The target is a DUF4333 domain-containing protein from Microlunatus.

Target sequence: MNTAVMNAADQPVIAWPKITATLGTGAEQTVEGTLVINGVPHRCRAASTDLLRTGMIAKCTATAIMLGRPVRVEVIEAVQTDDRAPSQSWTLAVRPDGIVQELDSRGRIVGTGDDLLSIEGPCRGCGISTPVTSTRCTSCGTAEPLAVAADQQR

Starting minibinder sequence: SDKAYRKSLKKIWKILKKELKERYRKVYKRKMKKGASKKILEELAKLKKLMSKDFSKIEKELDDDDVTNEELEELAHKKYSKLNKKVNDLEQ

Computed backbone of the complex, before any changes:
Amino acid sequence: MNTAVMNAADQPVIAWPKITATLGTGAEQTVEGTLVINGVPHRCRAASTDLLRTGMIAKCTATAIMLGRPVRVEVIEAVQTDDRAPSQSWTLAVRPDGIVQELDSRGRIVGTGDDLLSIEGPCRGCGISTPVTSTRCTSCGTAEPLAVAADQQR
Amino acid sequence: SDKAYRKSLKKIWKILKKELKERYRKVYKRKMKKGASKKILEELAKLKKLMSKDFSKIEKELDDDDVTNEELEELAHKKYSKLNKKVNDLEQ
């Protein structure tokens, strides 16, 4: 279905719902972050930054699928005490097909000529590479196979 | 292009309104089934009234040609996020 993406190519990616992904410090060998979707925080925790980012992208992809269009995500990296890196931010489009693209200050897609691939990560149930668009692992049946939720209670 | 952007905002609103209303209904049913306290039921009633008021405000602004898309996004984000957080808190 080649949808209204043609009009979206001439337009900024819609800034609503507002989504902010903040990557912060971990306690030991883990990394933590918070994904705020439309004012609701979702705490996230993973064994690595790559797993954390992929899990956050999976949740943003689910939102994009629900809306049938790309969503704008502001990524904010907090200062790490052991690295002392300055705070940085990026603005990304997360598409319903699991492709992630950087946005400029006007909300338009940056970059040309790159072959873009859907983001994938290891299923939390069986480790098989799974696209961020999956709500269930096709190999082991695990629901939300890339989820990185950090909560102890629902 | 401003018109196309506004059409997209209206489509997003329709989906988000439906989602929040359904989540509210599920929370309401769950609290009633568990015998929620009088305080909780009063909070649910206040939230339903606030949702109705804020939904009407957002819809009025969506149809107002004098409201810019930027103003509309800020209004819609502010009001929806507050409602969304309140429903989420009650889902606990």

All structures and binding outcomes described here were computed, and none was measured.

Against the target, E19K+H77N made for an essentially unchanged binder in the prediction. In the binder's first helix, Glu19 had only grazed the target's Met66, whereas Lys19 rested against it. In the third helix, His77 had lain against the target's Lys18; Asn77 kept that contact, reached Trp16 and hydrogen-bonded to the backbone of Ala15 and Lys18. Elsewhere, the binder's Tyr5 lost its hydrogen bond to the Ala15 backbone, Tyr80 came away from Trp16, and Ser81 moved its hydrogen bond from the backbone of Asn38 to that of Gly39. The gains and losses may have cancelled, and the starting design remained the current lead.

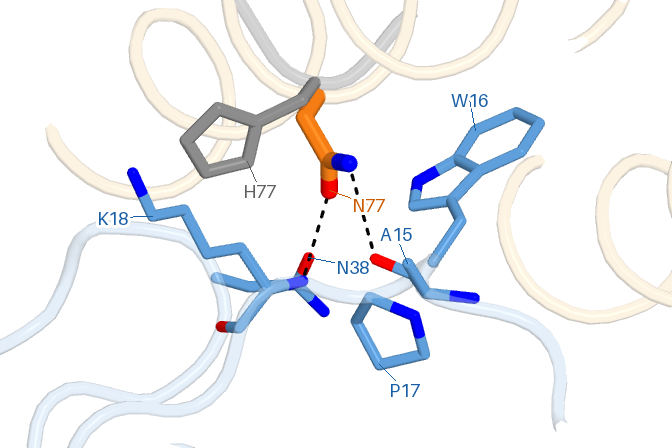
H77N beside the target's Ala15, Trp16, Pro17, Lys18 and Asn38, with the old side chain gray, the new one orange and the target's residues blue. These views use one predicted model apiece and draw its polar contacts as dashes; the description keeps to bonds found in a majority of the models.

When A76L was introduced, the predicted complex was far weaker. Ala76, in the binder's third helix, had sat against the target's Trp16, and the leucine variant could not be placed on the target with confidence. An alanine methyl lets a helix approach an aromatic ring closely. Leucine is also hydrophobic, but its extra bulk probably took up room that the ring needed. The substitution was dropped.

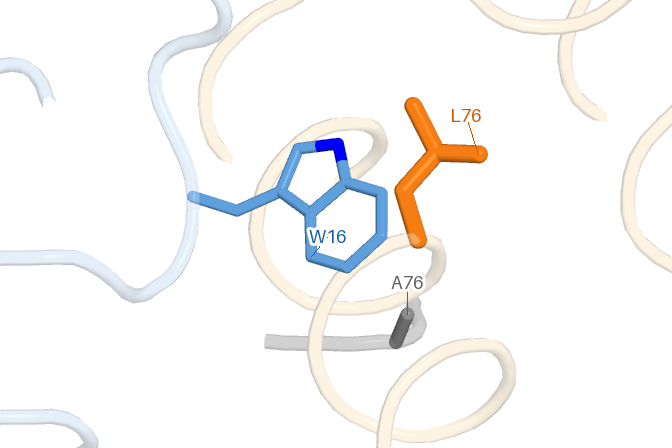
A76L beside the target's Trp16.

Q92E seemed to leave predicted affinity intact. The binder's C-terminal residue made no persistent contact with the target as either glutamine or glutamate, so the added negative charge apparently had no partner to attract or repel. The current lead kept Gln92.

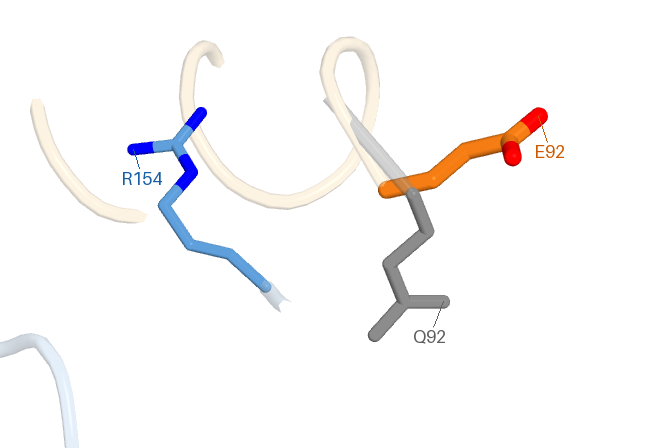
Q92E shown with the target's Arg154.

S1D was evaluated for its effect on binding, and the computed call was neutral. Ser1, at the binder's N-terminus, had brushed the target's Gln11, and Asp1 brushed both Gln11 and Arg108. Aspartate can pair with arginine, but a glancing encounter at a presumably mobile chain end is likely to be worth little. It was not carried forward.

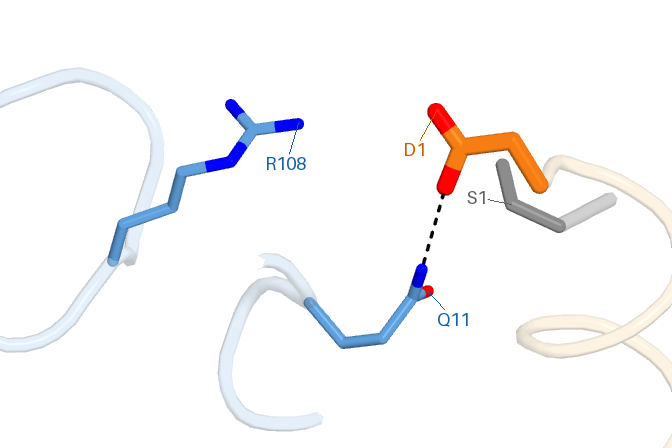
S1D near the target's Gln11 and Arg108.

I'd call L16K+E19K a heavy loser for predicted binding. The binder's Leu16 had nestled against the target's Trp16 and Leu67, while Glu19 lay at the edge of Met66. With both lysines present, no reliable binding arrangement emerged. E19K had been tolerated alongside H77N, which made L16K the likelier cause, although it was not tested alone. A charged amine among those hydrophobic side chains would be costly to strip of water. Neither substitution was kept.

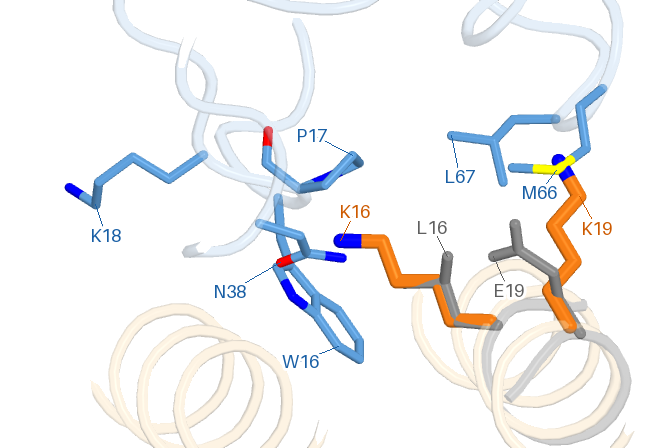
L16K+E19K superimposed on the current lead's pose, with the target's Trp16, Pro17, Lys18, Asn38, Met66 and Leu67.

Against the target, H77W made for a much worse predicted binder. The contact between the binder's His77 and the target's Lys18 gave way to a model with no dependable placement. Tryptophan can stack favorably against lysine, but only where its double ring fits. Since the smaller asparagine had been accommodated here, crowding against the target's loop was a plausible explanation. His77 stayed.

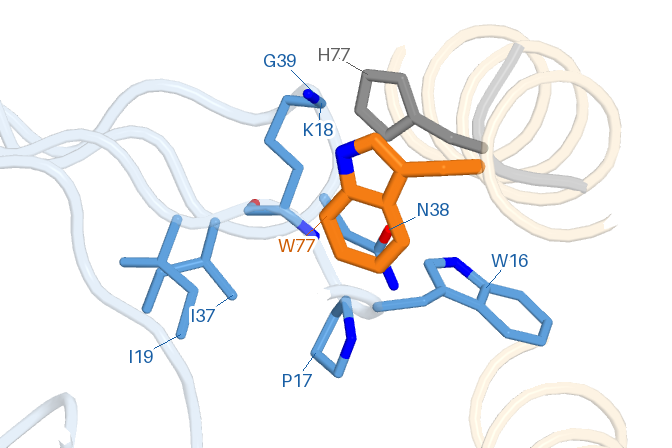
H77W superimposed on the current lead's pose, with the target's Trp16, Pro17, Lys18, Ile19, Ile37, Asn38 and Gly39.

When W13R+E73N was introduced, the modelled complex was far weaker. The binder's Trp13 had packed against the target's Trp16, and Glu73 had both touched Ala15 and hydrogen-bonded to its backbone. The variant had no well-defined position on the target. Arginine replaced a broad hydrophobic face with a flexible, charged chain, while asparagine lacked glutamate's reach and charge. Either could have done the damage, and the pair was discarded.

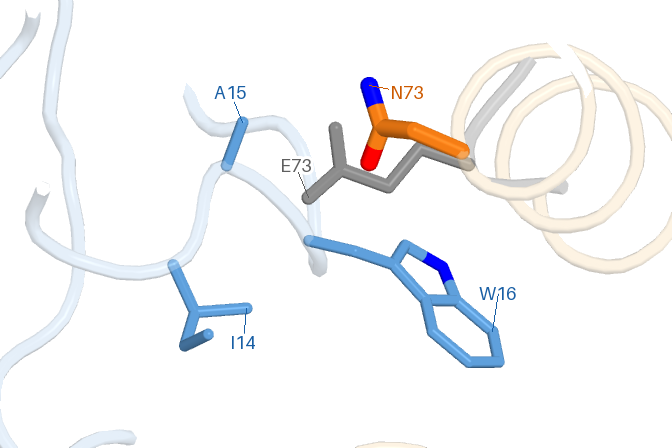
E73N superimposed on the current lead's pose, with the target's Ile14, Ala15 and Trp16.

H77F seemed to diminish predicted affinity sharply. Where the binder's His77 had met the target's Lys18, phenylalanine left the complex without a trustworthy model. Its ring is only a little larger than histidine's but cannot form the same hydrogen bonds. Together with the tryptophan and asparagine variants, this suggested a site suited to compact, polar side chains. The current lead was unchanged.

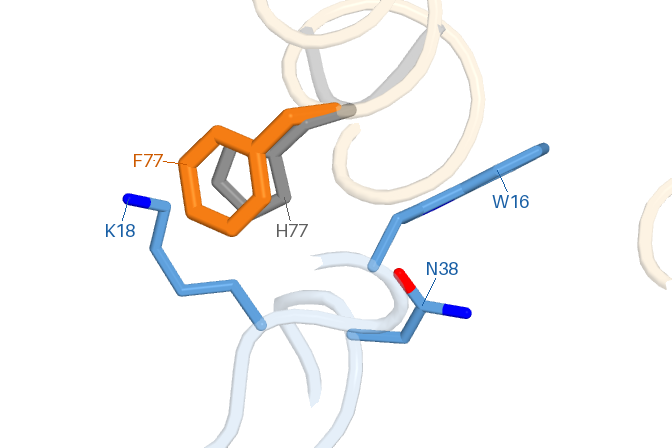
H77F superimposed on the current lead's pose, with the target's Trp16, Lys18 and Asn38.

L16I was evaluated next, and the computed call was strongly unfavorable. The binder's Leu16 had fitted against the target's Trp16 and Leu67, yet its isomer yielded no convincing complex. Isoleucine branches closer to the backbone, which changes its reach and suits a helix less well. The position therefore appeared to require leucine's shape as well as its hydrophobicity, and both isoleucine and lysine lack that shape. Leu16 was retained.

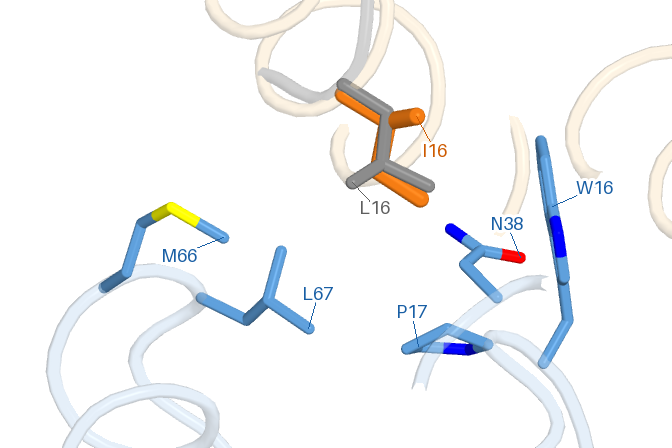
L16I superimposed on the current lead's pose, with the target's Trp16, Pro17, Asn38, Met66 and Leu67.

I'd call Y5L a loser for predicted binding, though by a smaller margin. Tyr5, early in the binder's first helix, had lain on the target's Ile14 and hydrogen-bonded to the backbone of Ala15. Leu5 preserved the Ile14 contact but had no hydroxyl for the bond, and the binder's Glu73 also lost its bond to Ala15. Tyrosine seemed useful for combining a hydrophobic ring with a polar tip. Its own bond had disappeared without a net penalty in E19K+H77N, so losing both links to Ala15 may have been what mattered. Tyr5 stayed.

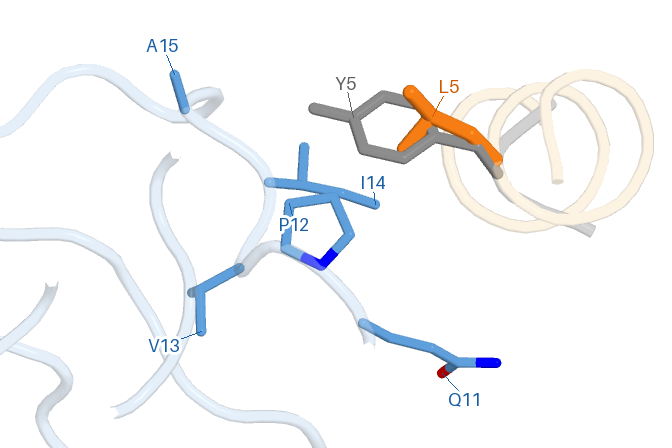
Y5L beside the target's Gln11, Pro12, Val13, Ile14 and Ala15.

Against the target, I12F made for a far worse binder in the prediction. Ile12, in the binder's first helix, had touched the target's Ile14, Trp16 and Arg69 at once, and the phenylalanine variant found no secure fit. In a space already bounded by those side chains, a longer, rigid ring probably could not settle without pushing the partners apart. It was not adopted.

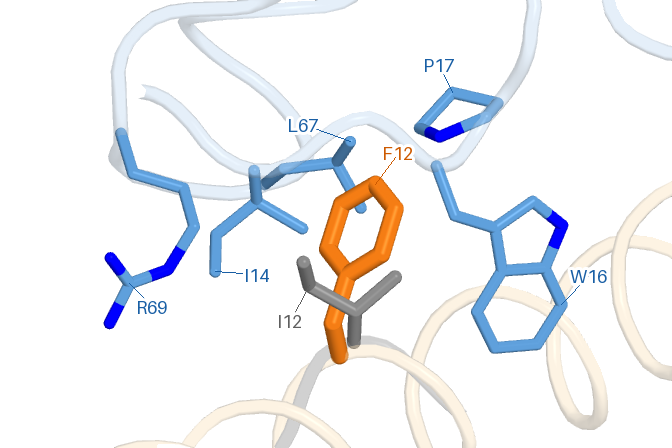
I12F superimposed on the current lead's pose, with the target's Ile14, Trp16, Pro17, Leu67 and Arg69.

When E73L was introduced, the predicted complex was much weaker. The binder's Glu73 had lain against the target's Ala15 and bonded to its backbone, whereas with leucine the binder's position became uncertain. Leucine cannot accept a hydrogen bond and might have covered a backbone group without satisfying it. Both this result and W13R+E73N were consistent with a need for a long polar side chain. The lost bond may not have been the whole explanation, since Y5L also broke it at less cost. Glu73 remained.

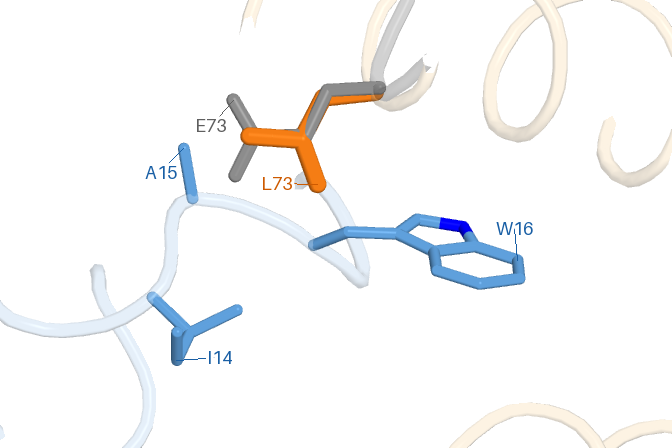
E73L superimposed on the current lead's pose, with the target's Ile14, Ala15 and Trp16.

K85R seemed to enhance predicted affinity. Lys85, late in the binder's third helix, had skimmed the target's Gly39 and Val40, and Arg85 extended that light contact to Pro41. Farther away, the binder's Leu9 gained packing against Ile14. Arginine's broad, flat end may have covered the edge of the target's strand better while keeping the positive charge, though such faint local contacts explained the gain only in part. This variant became the current lead.

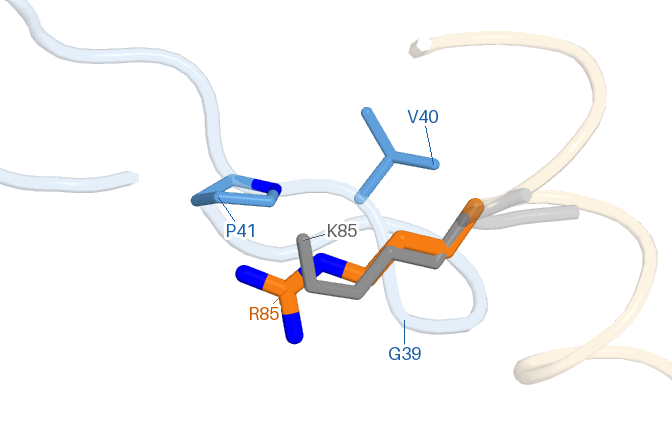
K85R beside the target's Gly39, Val40 and Pro41.

Y80F was evaluated on that background, and the computed call was favorable. In the binder's third helix, Phe80 packed against the target's Trp16 and Asn38 just as Tyr80 had. The differences lay elsewhere: the binder's Ile12 now reached Leu67, Leu16 reached Pro17, and Arg85 settled onto Pro41, while Ser81 gave up its hydrogen bond to the Asn38 backbone. The tyrosine hydroxyl had shown no hydrogen bond to the target, so removing it may have spared the burial of a polar group and let the helices sit more snugly. The current lead now carried Y80F+K85R.

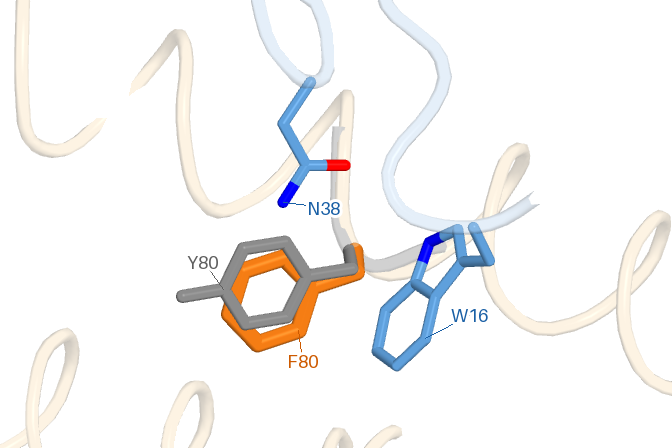
Y80F beside the target's Trp16 and Asn38.

I'd call A76L, tried again on this lead, a heavy loser for predicted binding. The binder's Ala76 had still been in contact with the target's Trp16, and leucine again prevented a credible complex from being modelled. The same result on both backgrounds strengthened the inference that only a very small side chain fitted against the ring. Ala76 was kept.

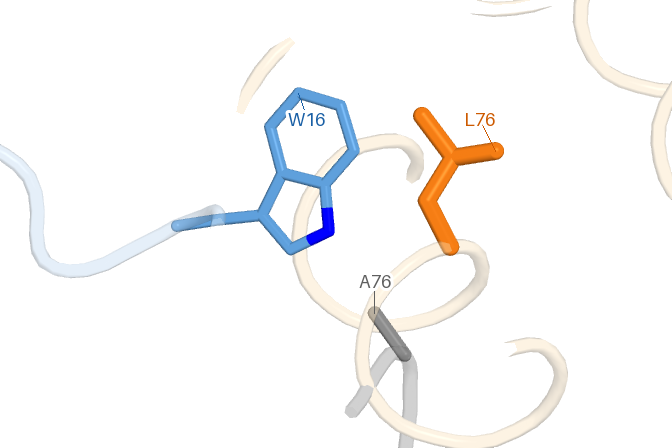
A76L beside the target's Trp16.

Against the target, S8G+H77D made for a better predicted binder. Ser8, in the binder's first helix, had packed against the target's Ile14 and hydrogen-bonded to Arg69, whereas Gly8 was only marginally in touch with either. Asp77 maintained the contact that His77 had made with Lys18. A small, negatively charged residue near that lysine made chemical sense and fitted the earlier pattern at position 77, although no salt bridge was identified. Glycine might have allowed a closer approach, but it usually destabilizes helices. The contacts did not account for the gain, and neither substitution could be credited alone. Both entered the current lead.

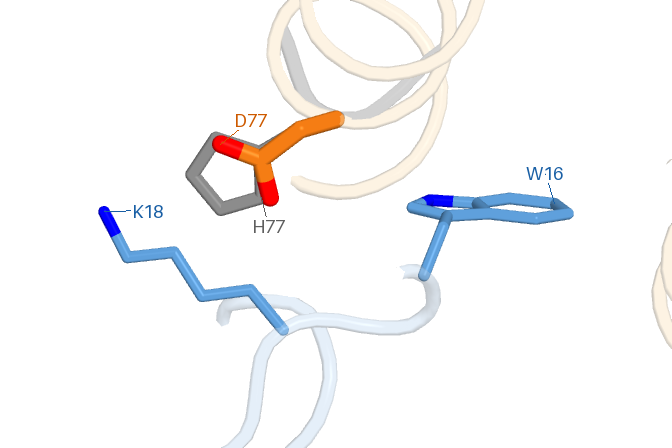
H77D beside the target's Trp16 and Lys18.

The best design overall was S8G+H77D+Y80F+K85R, which had a confidently modelled interface and was predicted to bind far better than the starting design.

Final sequence: SDKAYRKGLKKIWKILKKELKERYRKVYKRKMKKGASKKILEELAKLKKLMSKDFSKIEKELDDDDVTNEELEELADKKFSKLNRKVNDLEQ

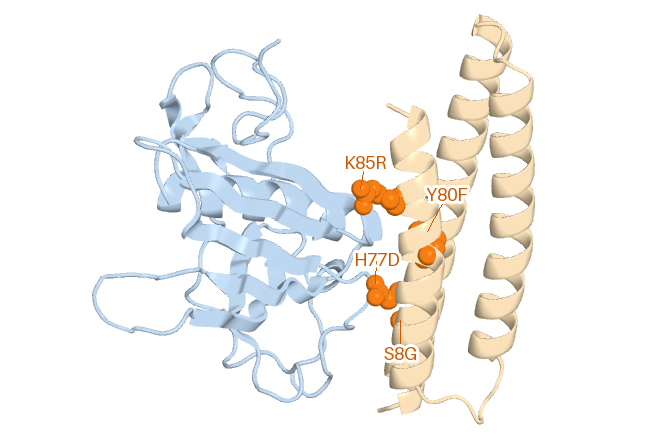
The whole final complex, with the target pale blue, the binder pale orange and the side chains that differ from the start as orange spheres.

The predictions favored a closely fitted hydrophobic surface around the target's Trp16, supplied by the binder's Leu9, Ile12, Trp13, Leu16, Ala76 and Phe80, with Ile12, Ile15 and Leu16 also covering Leu67. Shape appeared as important as hydrophobicity: isoleucine was preferred at 12, leucine at 16, a tiny side chain at 76 and a ring without a hydroxyl at 80. Leu9 and Ile15 were never varied, and Trp13 was changed only in a pair.

Around that core, the predictions favored Tyr5 and Glu73 for hydrogen bonding to the target's Ala15 backbone, a compact polar or acidic residue at 77 beside Lys18, and arginine at 85 against Pro41. The binder's Asn84 and Asn88, both untested, completed the interface at Val40, with Asn84 also bonding to the Asn38 backbone. Glycine at 8 was supported only together with Asp77, and acidic substitutions at the termini made no appreciable difference. The changes to avoid, on these predictions, were extra bulk at 12 or 76, altered branching at 16, large hydrophobic rings at 77, nonpolar replacements at 5 or 73, and probably any charge in the patch around the target's Trp16.